The target is an acylphosphatase from Oscillospiraceae.

Target sequence: MPAASFLKDVYKIMRYRVKVTGMVQGVGFRYYVSQSAANLGLTGWVKNQWDASVSLEVQGSACKLEQFLKEVQYGNAFAQVDALDCKKIAEQPGESRFEIIR

Starting nanobody (numbered sequentially, as is the target): QVQLVESGGGLVQAGDSLRLSCAASGRTFIIDEMGWFRQAPGKERERVASIRVRSGKTDYADSVKGRFTISRDNAKRTLYLQMNTLKPEDTAVYYCAAMSGGGTKYWGQGTQVTVSS

A model of the two together, with the target as the first chain:
Amino acid sequence: MPAASFLKDVYKIMRYRVKVTGMVQGVGFRYYVSQSAANLGLTGWVKNQWDASVSLEVQGSACKLEQFLKEVQYGNAFAQVDALDCKKIAEQPGESRFEIIR
Amino acid sequence: QVQLVESGGGLVQAGDSLRLSCAASGRTFIIDEMGWFRQAPGKERERVASIRVRSGKTDYADSVKGRFTISRDNAKRTLYLQMNTLKPEDTAVYYCAAMSGGGTKYWGQGTQVTVSS
């Protein structure tokens, strides 16, 4: 059986701040992001910015975060994602949902 | 659909205060965020201050922190900018703006603020 410390690394909780640039507002992108996060069991938030970008914070296991970032990069049928700017940040204990901030 | 009309601009001396108002009218949409932007001659428009309508959370440009205060009167659909300790570099046309839930942005016509030394 694998060592307990090895399995602990797979389940480590991490948090990212992500800025998404491109044609990402007014195309259902925040809803797409929120559904993707919820399906992967991730928590955080997503909001539109005045500079036409979308900002988000997302928290969960490293493997689910990796999959989530690939889905965000790919985008939905209507969005064109030009770039992601990801920054690791401190986790927030007790966060239980992923929200679209209005 | 949403019409924004600024007022309260004018000519003042450095160190003076001025209060800008922005009246919102027209069809009611869910507005997520409102803000004040400014543009000086030959410069790009910059964000001065913004407020999230639901939470009341504010954000300010570094150049105005501690001097300007954004606030909103929900009952009157009016956005305010209290500008204290005005400097000549605050001279600009000031614009009220609103952003809807889908990202649509509405802009006012602007009001001139001129600060002489």

All structures and effects on binding described here come from computational prediction, not from laboratory tests.

Step 1 makes the binder mutations D32R and A98K. Compared with the starting design, our first baseline, the variant shows a predicted loss of affinity. In the baseline, D32 in CDR1 rests against target R102, and A98 in CDR3 grazes target W50. The variant cannot be placed reliably, so its contacts are unknown, but added positive charge may suit this arginine-bearing surface poorly.

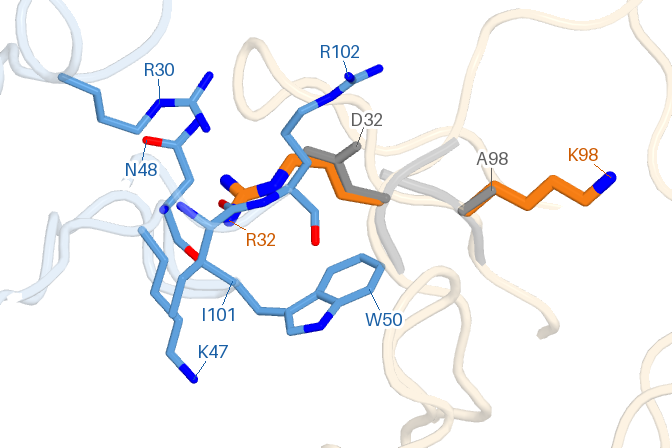
D32R and A98K overlaid on the baseline pose near target R30, W50 and R102, with old side chains gray, new ones orange and target residues blue. Each close-up shows one of several predicted models, with close polar atoms joined by dashes; the discussion ignores those that don't recur across predictions.

Step 2: G101D with G102Q, both in CDR3, is expected to strengthen the complex. Binder position 101 keeps its backbone hydrogen bond to target R30. Position 102 gives up a backbone bond to target G26 and only brushes Q25, G26 and N48. Elsewhere, binder D32 gains a salt bridge with target R30, which may explain the improvement. Both mutations enter the baseline.

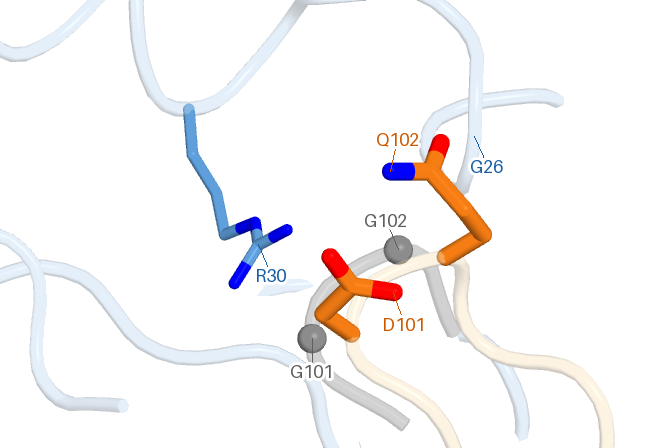
G101D and G102Q with target G26 and R30.

In the D32I, A97Q variant of step 3, predicted recognition of the target is far poorer, and no dependable pose emerges. Isoleucine cannot form the salt bridge that D32 makes with target R30. Glutamine also adds bulk where the small A97 of CDR3 lies against target W50. Either mutation could be responsible.

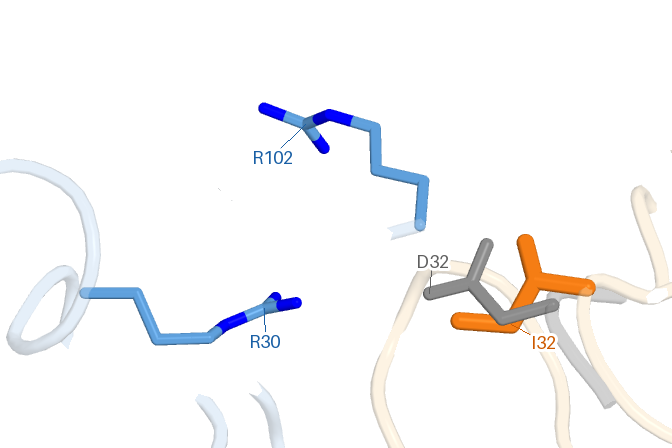
D32I overlaid on the baseline pose near target R30 and R102.

In step 4, E33D with S50N makes for a worse predicted binder. In CDR1, D33 hydrogen-bonds to and lies against target W50, as E33 does. Binder position 50, in CDR2, only skims that tryptophan before and after. The contacts do not explain the loss.

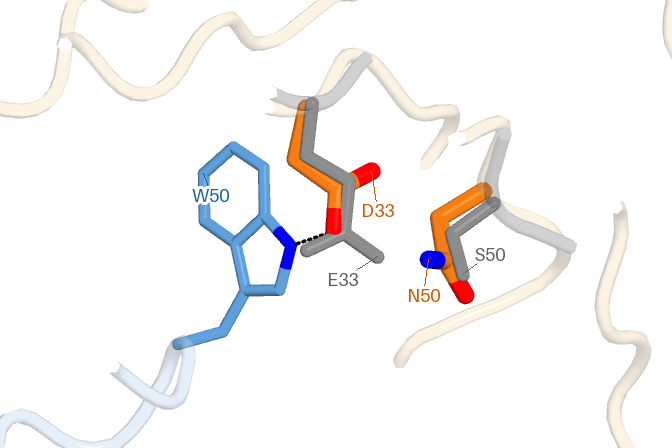
E33D and S50N with target W50.

In step 5, the binder carrying R52E and A97M shows a large predicted loss of affinity relative to the baseline. R52 in CDR2 sits near the like charge of target K47, but hydrogen-bonds to the backbone of target I101 and R102. Glutamate offers a complementary charge but cannot donate those bonds, while methionine may crowd target W50. The pose is too uncertain to check either idea.

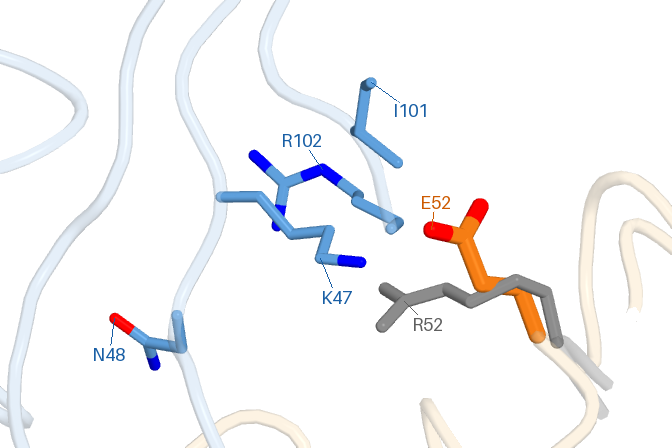
R52E overlaid on the baseline pose near target K47, I101 and R102.

Step 6: E33W with K105Y is expected to weaken the complex greatly. In the baseline, E33 and the CDR3 residue K105 both lie against target W50, with E33 hydrogen-bonding to it and K105 to target Q25. The variant has no trustworthy pose. Two aromatic rings may fit badly where flexible polar side chains meet the tryptophan.

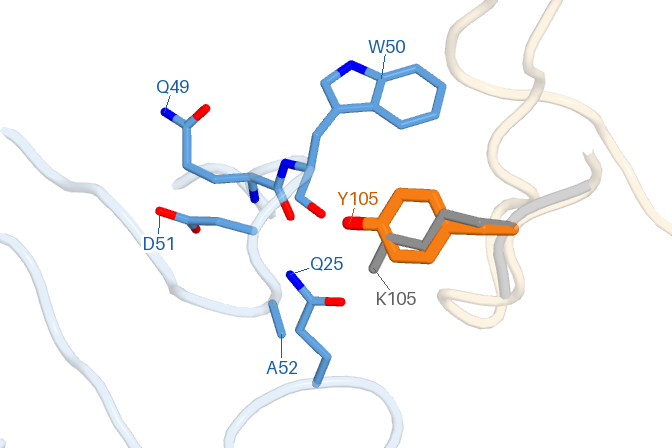
K105Y overlaid on the baseline pose near target Q25, Q49 and W50.

In the R52F, K105R variant of step 7, predicted recognition is better. F52 trades the arginine's backbone bonds and nearby like charge for packing against target K47, I101 and R102. Binder S55 now bonds to the backbone of target R102, while D32 loses contact with that residue.

R105 keeps the lysine's contacts and adds hydrogen bonds to the backbone of target Q49 and W50, as suits arginine's broad array of donors. Either site may contribute, and both mutations are carried forward.

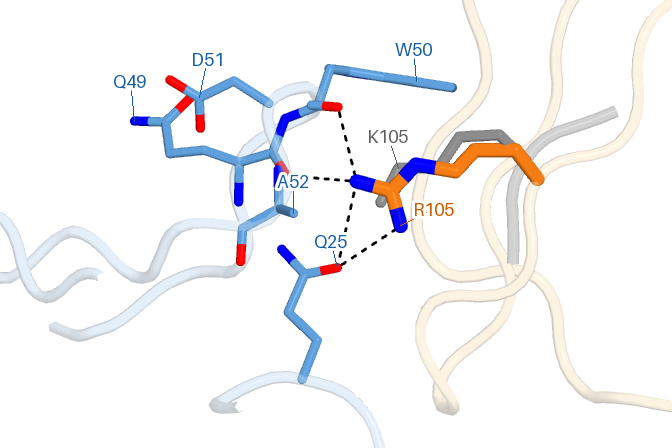
K105R with target Q25, Q49 and W50.

In step 8, F52L with S55G makes for a worse predicted binder. L52 reaches only target I101, whereas F52 also covers K47 and R102. G55 loses the serine's bonds to the R102 backbone, and binder R54 also loses its packing there. Binder D32 regains contact with R102 and E33 pairs with target K47, but these gains apparently do not offset the looser hold of CDR2.

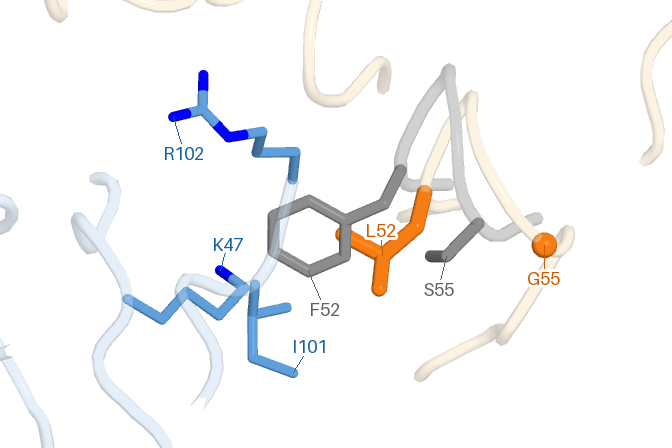
F52L and S55G with target K47, I101 and R102.

In step 9, the binder carrying A97E and R105M shows a large predicted drop in affinity, with no reliable placement on the target. Methionine cannot reproduce the hydrogen bonds of R105 to target Q25, Q49 and W50. Glutamate puts bulk and charge where A97 meets the target's tryptophan, so both mutations are plausible causes.

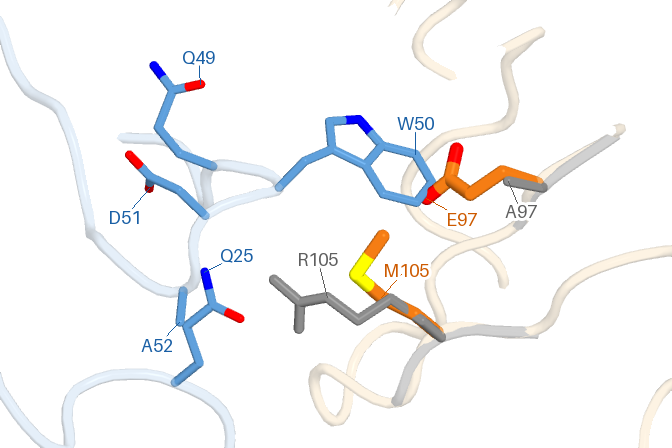
A97E and R105M overlaid on the baseline pose near target Q25, Q49 and W50.

Step 10: A98G with R105W is expected to weaken the complex greatly, and the pose is again unresolved. A98 has only marginal contact with target W50, though glycine could loosen CDR3. Tryptophan at binder position 105 is rigid and has a single side-chain donor, so it probably cannot replace the arginine's hydrogen bonds.

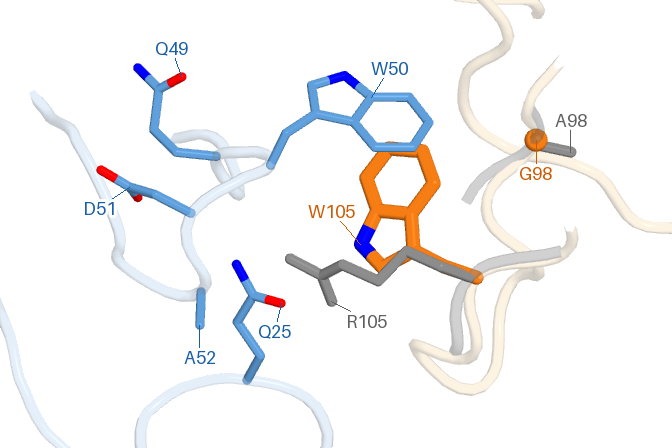
A98G and R105W overlaid on the baseline pose near target Q25, Q49 and W50.

In the D32L, D101N variant of step 11, predicted recognition is far poorer and the binder's position is uncertain. Both mutations remove an acid near target R30. D101 bonds to it through the backbone, which asparagine could also do, whereas leucine cannot keep the D32 salt bridge. That points to position 32, although the pair does not isolate it.

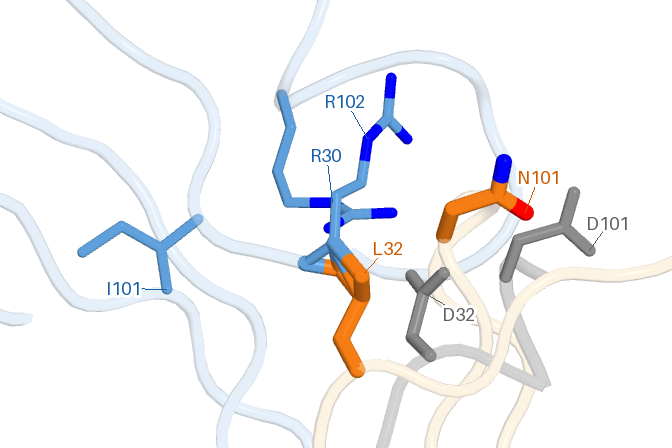
D32L and D101N with target R30, I101 and R102.

In step 12, R54L with R105L makes for a worse predicted binder. L54 in CDR2 stays against target R102 and removes a like charge beside it. L105 stays against target W50 but loses the hydrogen bonds to Q25 and the Q49 and W50 backbone. Those lost bonds are the likelier cause, suggesting that packing alone falls short here.

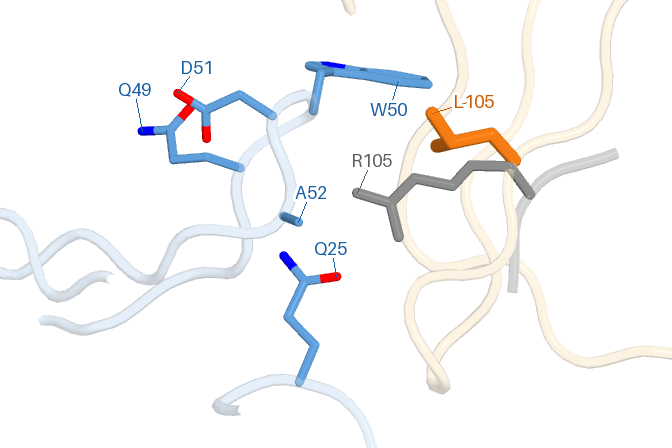
R105L with target Q25, Q49 and W50.

In step 13, the binder carrying A97F and R105N shows a large predicted loss of affinity and has no credible pose. Asparagine is polar, but probably too short to span target Q25, Q49 and W50 as R105 does. Phenylalanine may also overfill the space that A97 occupies against W50.

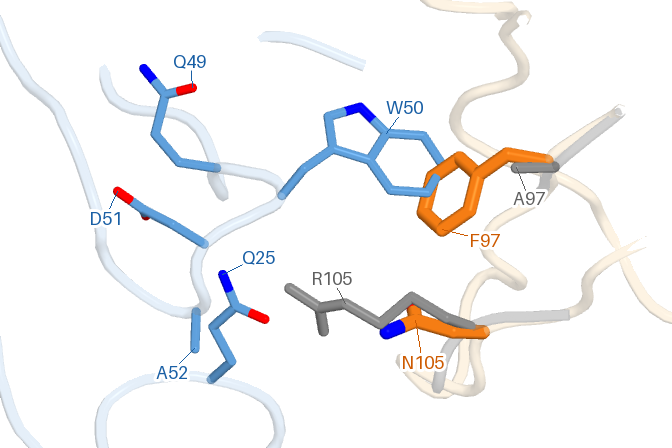
A97F and R105N overlaid on the baseline pose near target Q25, Q49 and W50.

Step 14: F52E with S100D is expected to weaken the complex greatly. E52 and E33 both form salt bridges with target K47, and D32 returns to target R102. However, position 52 no longer touches target I101 or R102, and binder S55 loses its bonds to R102. Position 100 in CDR3 makes no lasting contact either way. The new charge pairs seem a poor exchange for the ring's packing.

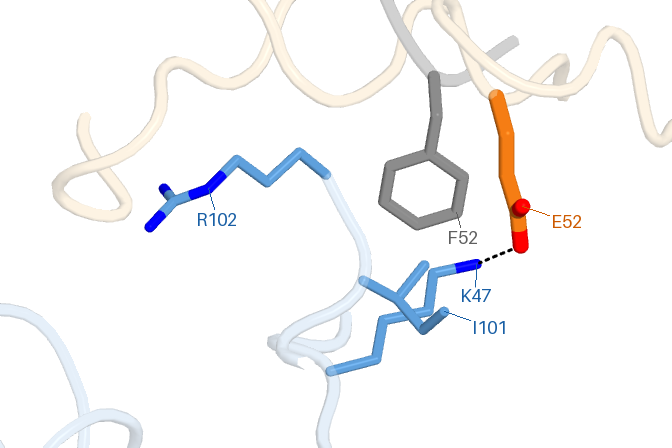
F52E with target K47, I101 and R102.

In the E33Q, R54Y variant of step 15, predicted recognition is better. Q33 keeps the glutamate's contacts with target W50 and adds a hydrogen bond to the backbone of target N48, plausibly because an amide can donate as well as accept. Y54 lies against target R102 without the former like charge. Binder D32 gains a salt bridge with R102 and binder K57 meets target I101, while M99 loses contact with N48. The credit cannot be divided, and both mutations join the baseline.

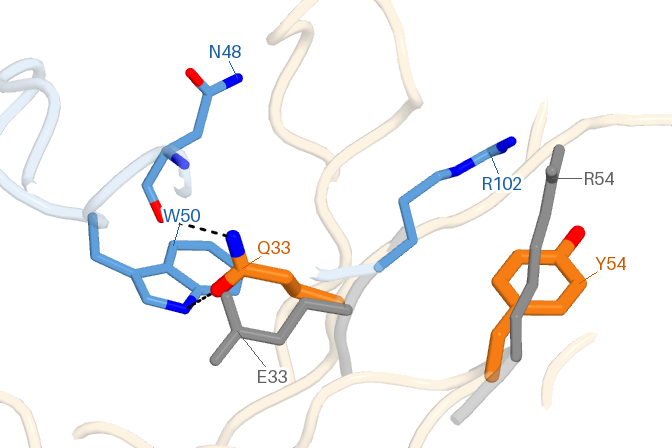
E33Q and R54Y with target N48, W50 and R102.

In step 16, F52E with S55G makes for a far worse predicted binder. E52 pairs with target K47 and touches I101, but loses R102. G55 merely grazes R102, and binder K57 leaves I101. As in step 14, a salt bridge does not appear to make up for a weakened hold on the target's C-terminus.

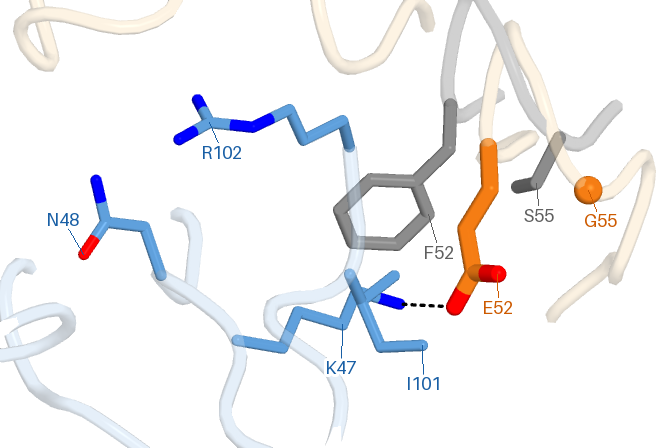
F52E and S55G with target K47, I101 and R102.

The best design is the step 15 baseline, which carries E33Q, R52F, R54Y, G101D, G102Q and K105R. It is predicted to bind far better than the start, and its interface is modelled with confidence.

Final sequence: QVQLVESGGGLVQAGDSLRLSCAASGRTFIIDQMGWFRQAPGKERERVASIFVYSGKTDYADSVKGRFTISRDNAKRTLYLQMNTLKPEDTAVYYCAAMSDQGTRYWGQGTQVTVSS

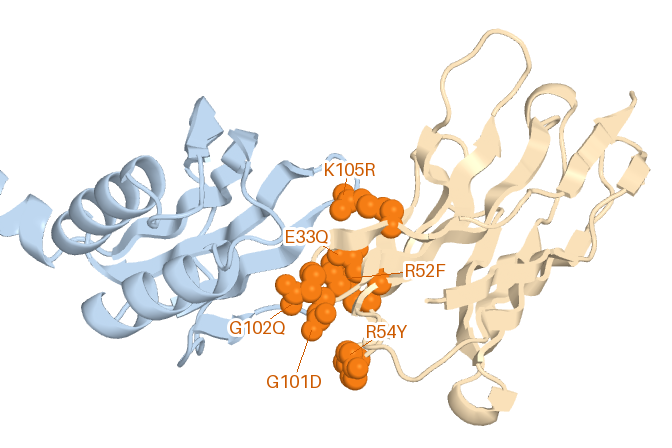
The final complex, with the target pale blue, the binder pale orange and side chains that differ from the start as orange spheres.

The predictions favor a binder that surrounds target W50, using Q33, framework F37, A97, M99 and R105. Position 33 does well with an amide that bonds to both W50 and the target N48 backbone. Position 105 does best with arginine, whose long side chain reaches target Q25 and the backbone of Q49 and W50.

At the target's C-terminal I101 and R102, the predictions favor aromatic residues at binder positions 52 and 54, with serine at 55 bonding to the backbone and K57 alongside. They also favor an acid at binder position 32, which pairs with target R30 or, in the final design, R102. Binder D101 holds R30 through its backbone.

The changes to avoid are larger residues at binder position 97, loss of the acid at 32, glutamate at 52, glycine at 55, and hydrophobic or short residues at 105. Every mutation was tried in a pair, so these preferences are inferred from recurring patterns.